# Fitting a minibinder to a heptose bisphosphate phosphatase

A proline, flanked by a histidine and a leucine, sits in a loop near the C-terminus of D,D-heptose 1,7-bisphosphate phosphatase from Bacteroidota. A helical minibinder of 74 residues was modelled against this loop and a neighbouring helix. Every structure and outcome here came from computation, with no assay behind it.

Target sequence: MIHIDASWTLFLDRDGVINNEIKDGYVLNWDMFRFEEGVLSALPALAGKFGRIVMVTNQRCIGKGLLTEQGLHDIHAKMLDIIRDQGGRIDKIYHCPDLDNDSPCRKPNEGMALQAKADFPDIDFSRSIMVGNTLSDMKFGKDKGMITVFIPSTKPDLPFPHPLMDYRCKGLLEFSEIIQ

Starting binder: MSKASKKEFQKQAEAVMSAAKDAVSELEKNGASEEDKEKARDIGYKAAKKVMKKFGVDNFTKDGFEEYFDVYKK

Below, residues numbered up to 74 belong to the binder, and those above 100 to the target. In the starting model, binder residues F9, A13, M52 and Y68 surrounded that proline, P163, while E67 and V71 lay against the target helix at L135. Each step made one mutation in the template, the best design so far, and was compared with it.

## Step 1: Y72Q

Y72, in the binder's C-terminal loop, only grazed target K139. Changing it to glutamine made the modelled interaction much weaker, and the tyrosine stayed. Q72 held no lasting contact with the target. So faint an original contact does not explain the loss; the ring may have supported the binder's own structure.

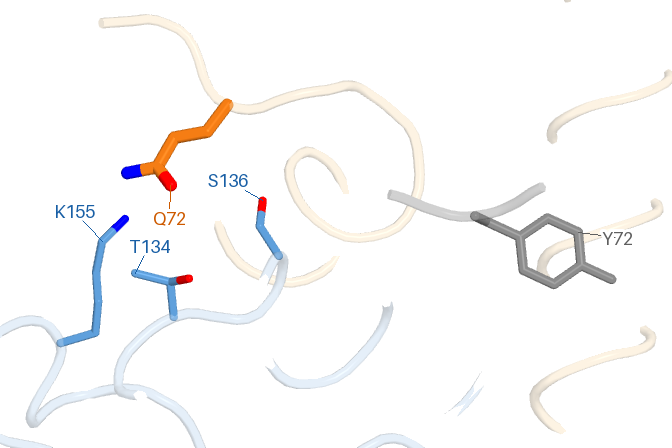
Y72Q near target T134, S136 and K155, with the old binder laid onto the new pose, the old side chain gray, the new one orange and target residues blue. In every panel, a dashed line is a polar contact in that particular model; the discussion ignores those that don't recur across predictions.

## Step 2: E67M

In helix 3, E67 packed against target L135 and K155 and formed a salt bridge with the lysine. With methionine there, the binder was predicted to bind far more weakly, so E67 was kept. The variant could not be placed reliably on the target. Methionine offers hydrophobic packing but no charge, suggesting that the ion pair mattered.

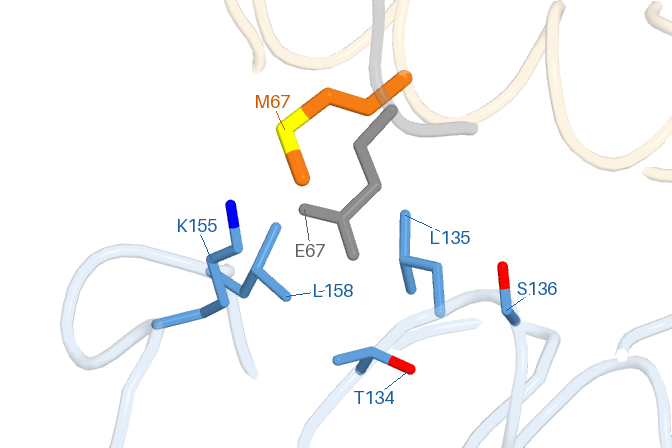
E67M with target L135, K155 and L158.

## Step 3: Y68G

The neighbouring Y68 spanned target L135, H162, P163 and L164. Mutation to glycine sharply weakened the modelled interaction and was dropped. G68 merely brushed L135, and new packing of binder Y72 on L164 did not compensate. Removing the ring probably left a cavity, and glycine also tends to destabilize helices.

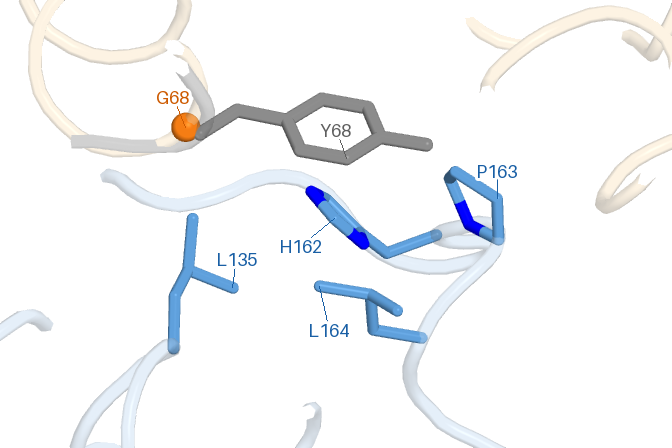
Y68G with target L135, H162, P163 and L164.

## Step 4: Q10S

Q10, on helix 1, lightly touched target K142 and P163. Shortening it to serine left predicted binding about the same, and the template retained glutamine. S10 still grazed P163. In this design, a small polar residue apparently did as much as the longer one.

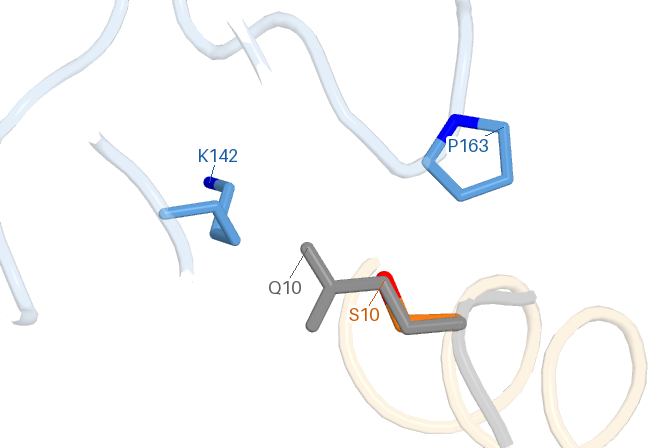
Q10S with target K142 and P163.

## Step 5: Q10F

The same glutamine, with its slight contacts to target K142 and P163, was next changed to phenylalanine. The modelled interaction became far weaker, and the mutation was set aside. No dependable pose emerged. Since serine had been tolerated, a rigid, nonpolar ring may have been too bulky for this spot.

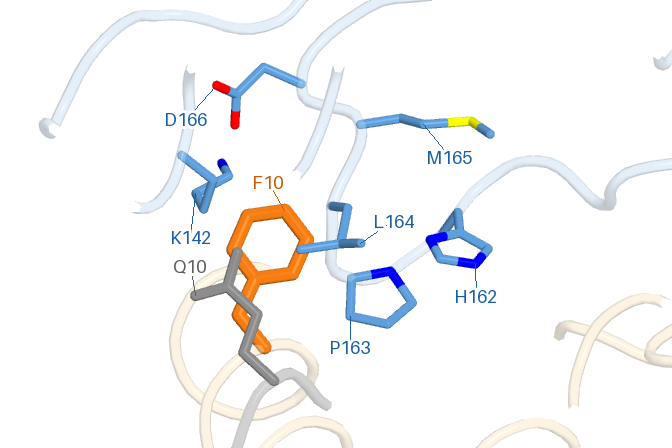
Q10F with target K142, P163 and the adjoining loop residues.

## Step 6: K6F

One helical turn earlier, K6 made only glancing contact with target D166. Phenylalanine in its place was predicted to bind more tightly, and this design became the template. F6 packed on P163. Aromatic faces pair well with proline rings, and that packing probably outweighed a loose approach between opposite charges.

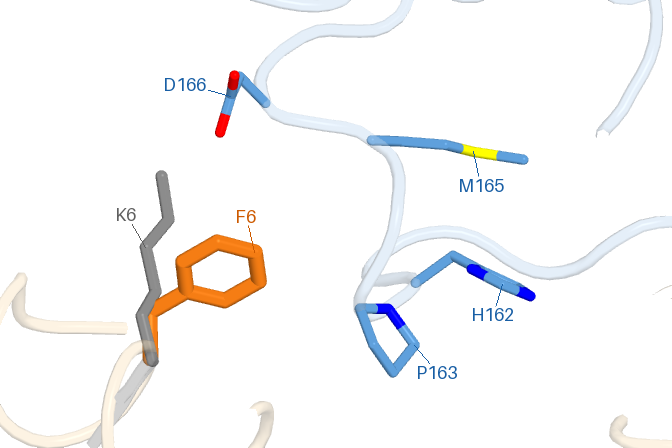
K6F with target H162, P163, M165 and D166.

## Step 7: F6Y

F6, now resting on target P163, was given a hydroxyl by mutation to tyrosine. The modelled interaction got weaker, so F6 remained. Y6 still packed on P163 and added hydrogen bonds to the backbone of H162, P163 and M165. These contacts do not account for the decline, though the bonds may not have repaid the cost of stripping water from the hydroxyl.

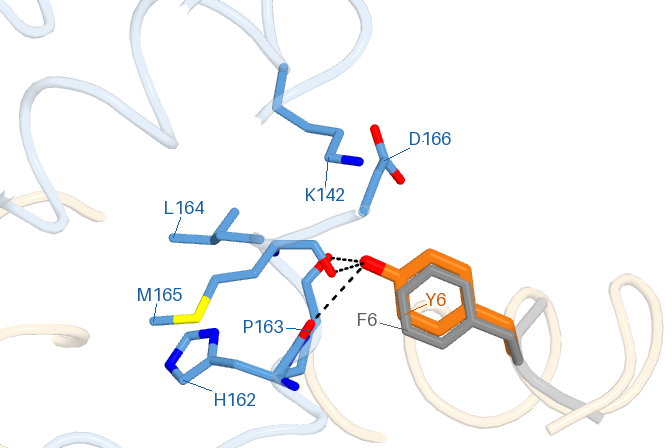
F6Y with the target stretch from H162 to D166.

## Step 8: F60L

F60, in the loop between binder helices 2 and 3, lay against target P159. Leucine made no appreciable difference to predicted binding and was not adopted. L60 preserved the packing, although a backbone hydrogen bond between binder K73 and target K139 disappeared. A nonpolar side chain seemed sufficient here, aromatic or not.

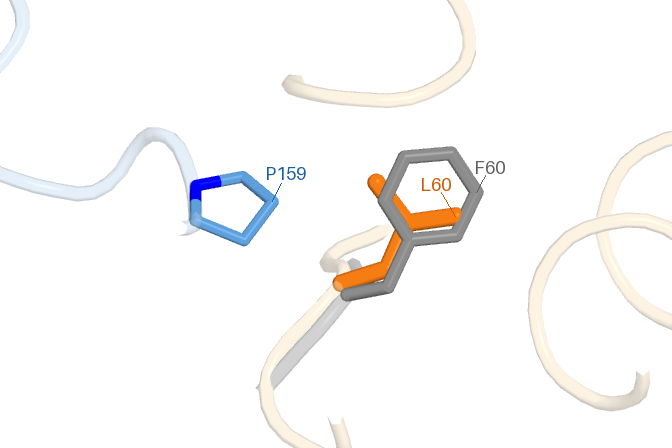
F60L with target P159.

## Step 9: F9Y

On helix 1, F9 covered target P161, H162 and P163. With tyrosine the modelled interaction was essentially unchanged, and F9 stayed. Y9 kept that packing and formed a hydrogen bond to the P161 backbone. The ring probably did the useful work, with the hydroxyl roughly breaking even.

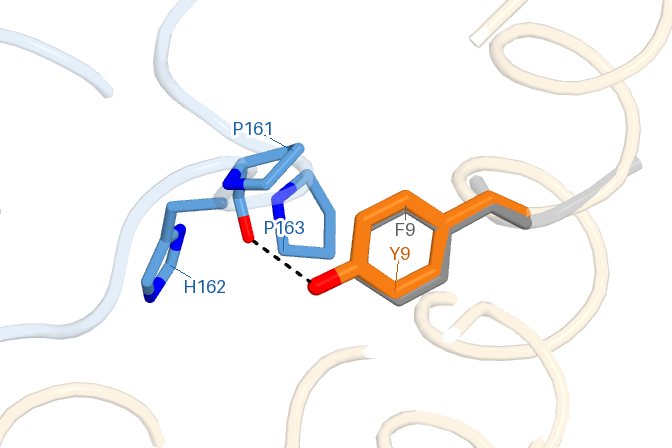
F9Y with target P161, H162 and P163.

## Step 10: N59I

In the template, the binder loop residue N59 packed on target P159. The isoleucine variant was predicted to bind much more weakly and was discarded. Its position on the target was uncertain. Asparagine can adopt backbone angles that β-branched residues disfavor, so the mutation may have distorted the loop.

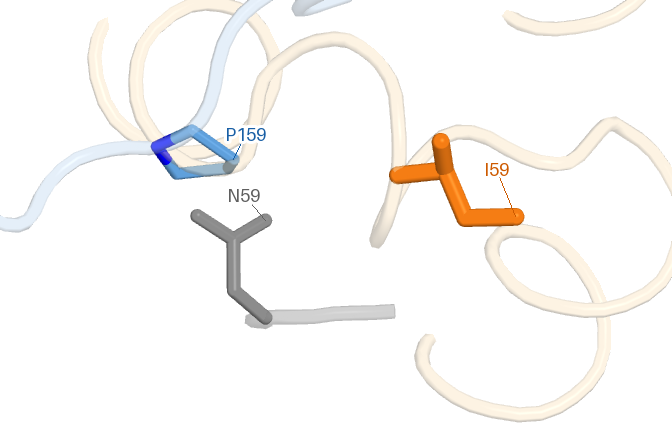
N59I near target P159, with the variant laid onto the earlier design's pose.

## Step 11: Y68R

Y68, which in this template packed on target H162, P163 and L164, was replaced by arginine. A large drop in predicted binding followed, and tyrosine was retained. The model found no convincing arrangement for the complex. A flexible, charged chain was probably a poor substitute for a flat ring on this largely nonpolar patch.

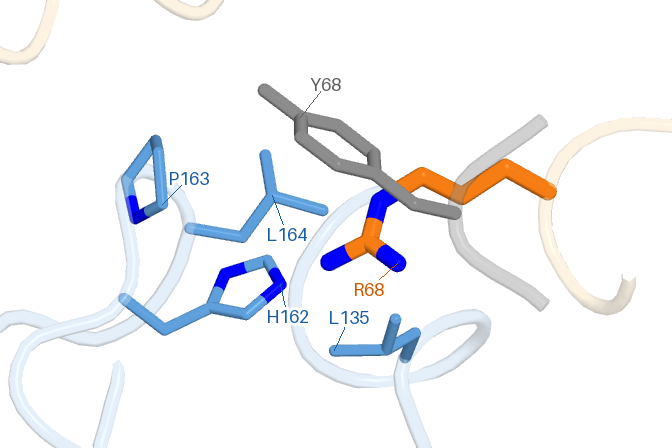
Y68R near target L135, H162, P163 and L164, with the variant laid onto the earlier design's pose.

## Step 12: Q10E

With F6 present, Q10 packed on target P163 and hydrogen-bonded to its backbone. Exchanging it for glutamate weakened the modelled interaction greatly, leaving the template as it was. The pose became unreliable. Proline's backbone can only accept a hydrogen bond, so a carboxylate would face its carbonyl with nothing to donate. Together with the serine and phenylalanine results, this suggested a preference for neutral polar residues of modest size.

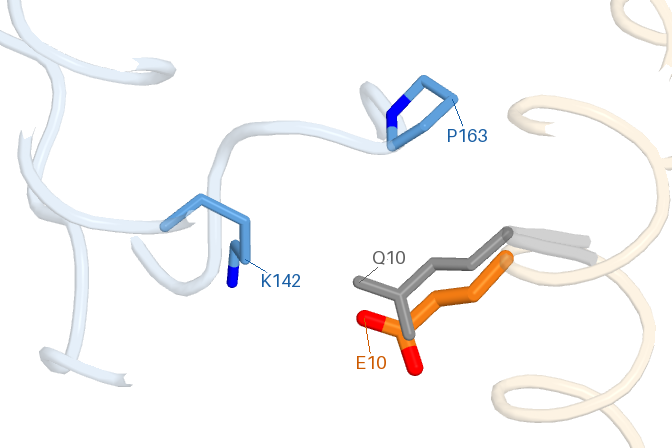
Q10E near target K142 and P163, with the variant laid onto the earlier design's pose.

## Step 13: F6V

The F6 ring on target P163 was next exchanged for valine. This variant was predicted to bind more weakly and was not kept. V6 made no persistent target contact, and the backbone hydrogen bond from binder K73 to target K139 was lost. That bond had also vanished harmlessly in step 8, so valine's short reach was the likelier cause.

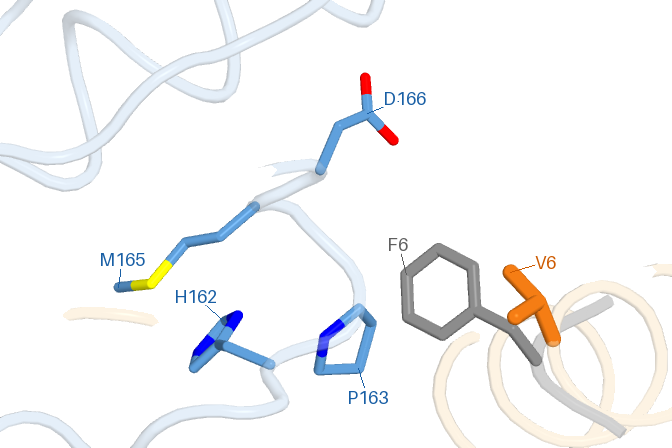
F6V with target H162, P163, M165 and D166.

## Step 14: Y68V

Valine was also tried in place of Y68, the ring against target H162, P163 and L164. The modelled interaction got much weaker, and Y68 again stayed. V68 only skimmed L135, H162 and L164, and the interface shifted. Binder F6 moved from P163 to D166, V57 and N59 left P159, and Q10 gained hydrogen bonds to the H162 and M165 backbone. As with glycine and arginine, losing the broad ring seemed to unseat the binder.

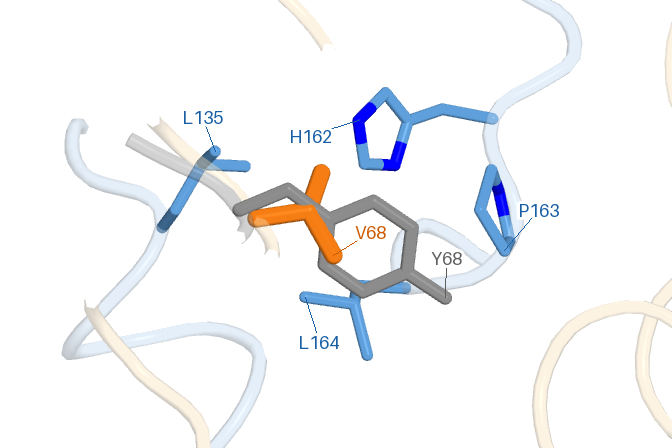
Y68V with target L135, H162, P163 and L164.

## Step 15: V71Q

V71, on helix 3, nestled against L135, S136 and K139 of the target helix. Glutamine there was predicted to bind far more weakly, so valine was preserved. No trustworthy pose was obtained. The longer, polar side chain probably fitted poorly in a space suited to a compact hydrophobic group.

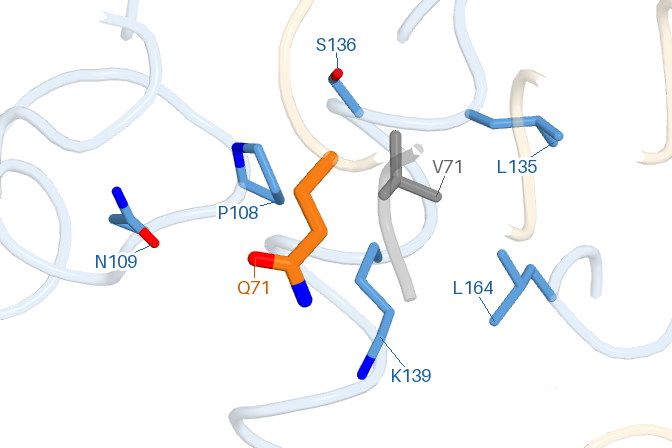
V71Q near target L135, S136 and K139, with the variant laid onto the earlier design's pose.

## Step 16: F60Y

F60, packed against target P159, was mutated to tyrosine. Predicted binding fell steeply, and the template kept phenylalanine. The variant had no well-defined placement. Given that leucine had been tolerated, the added hydroxyl may have clashed or been buried without a partner.

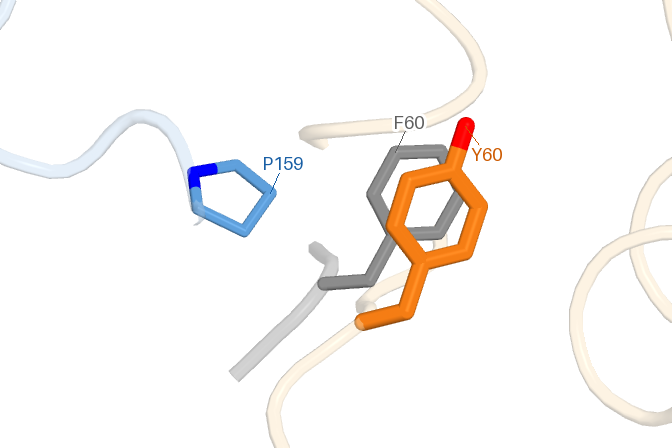
F60Y with target P159.

## Step 17: M52F

M52 reached from helix 2 to target P163. Mutation to phenylalanine made the modelled interaction stronger, and the variant took over as the template. F52 retained the P163 contact and extended its packing to P159 and H162. The wider, stiffer side chain probably filled the space along the target loop more completely.

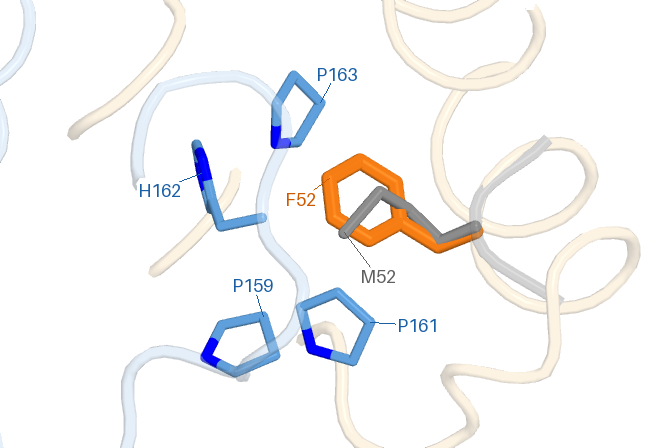
M52F with target P159, P161, H162 and P163.

## Step 18: F9Y

In the template containing F52, F9 still packed on target P161, H162 and P163, and tyrosine was tried again. Predicted binding held about level, so F9 was kept. Y9 reproduced both the packing and the hydrogen bond to the P161 backbone. The position thus appeared to accept either ring in both backgrounds.

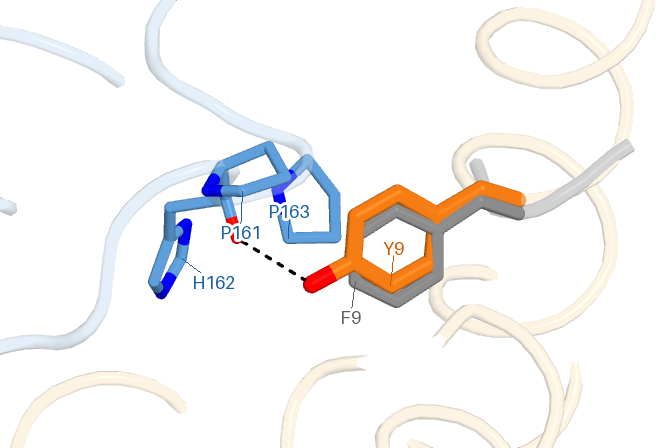
F9Y with target P161, H162 and P163.

## The resulting design

The best design carried K6F and M52F. It had a confidently modelled interface and was predicted to bind far more tightly than the starting binder.

Final binder: MSKASFKEFQKQAEAVMSAAKDAVSELEKNGASEEDKEKARDIGYKAAKKVFKKFGVDNFTKDGFEEYFDVYKK

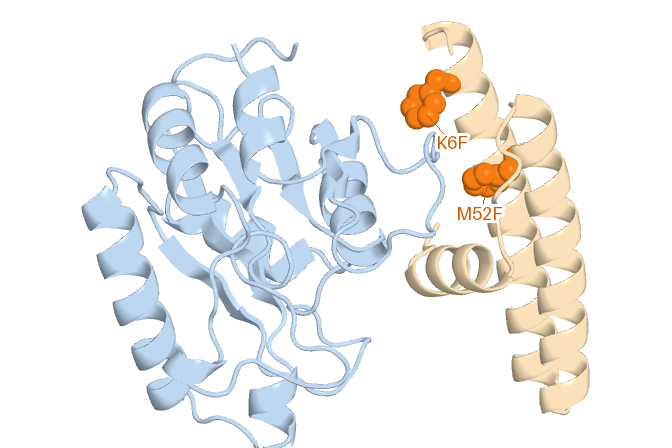
The whole final complex, with the target pale blue, the binder pale orange and the side chains that differ from the start as orange spheres.

## What the target wants from a binder

The predictions favored aromatic packing around the target loop from P159 to L164, centred on P163. Binder F6, F9, F52 and Y68 all met that proline. Phenylalanine was the best residue tried at positions 6 and 52, position 9 accepted phenylalanine or tyrosine, and position 68 tolerated none of the small or charged replacements for its tyrosine.

Around this core, the models favored a nonpolar residue at 60 against target P159, a neutral polar one at 10, a compact hydrophobic one at 71 against the target helix, and glutamate at 67 to pair with target K155. N59 and Y72 were also best left in place, for less certain reasons.

The changes to avoid were hydroxyls on the rings at 6 and 60, a short side chain at 6, a bulky ring or negative charge at 10, and a longer polar residue at 71. Extra hydrogen bonds to the target backbone brought no predicted gain, whereas both improvements placed a nonpolar ring against P163.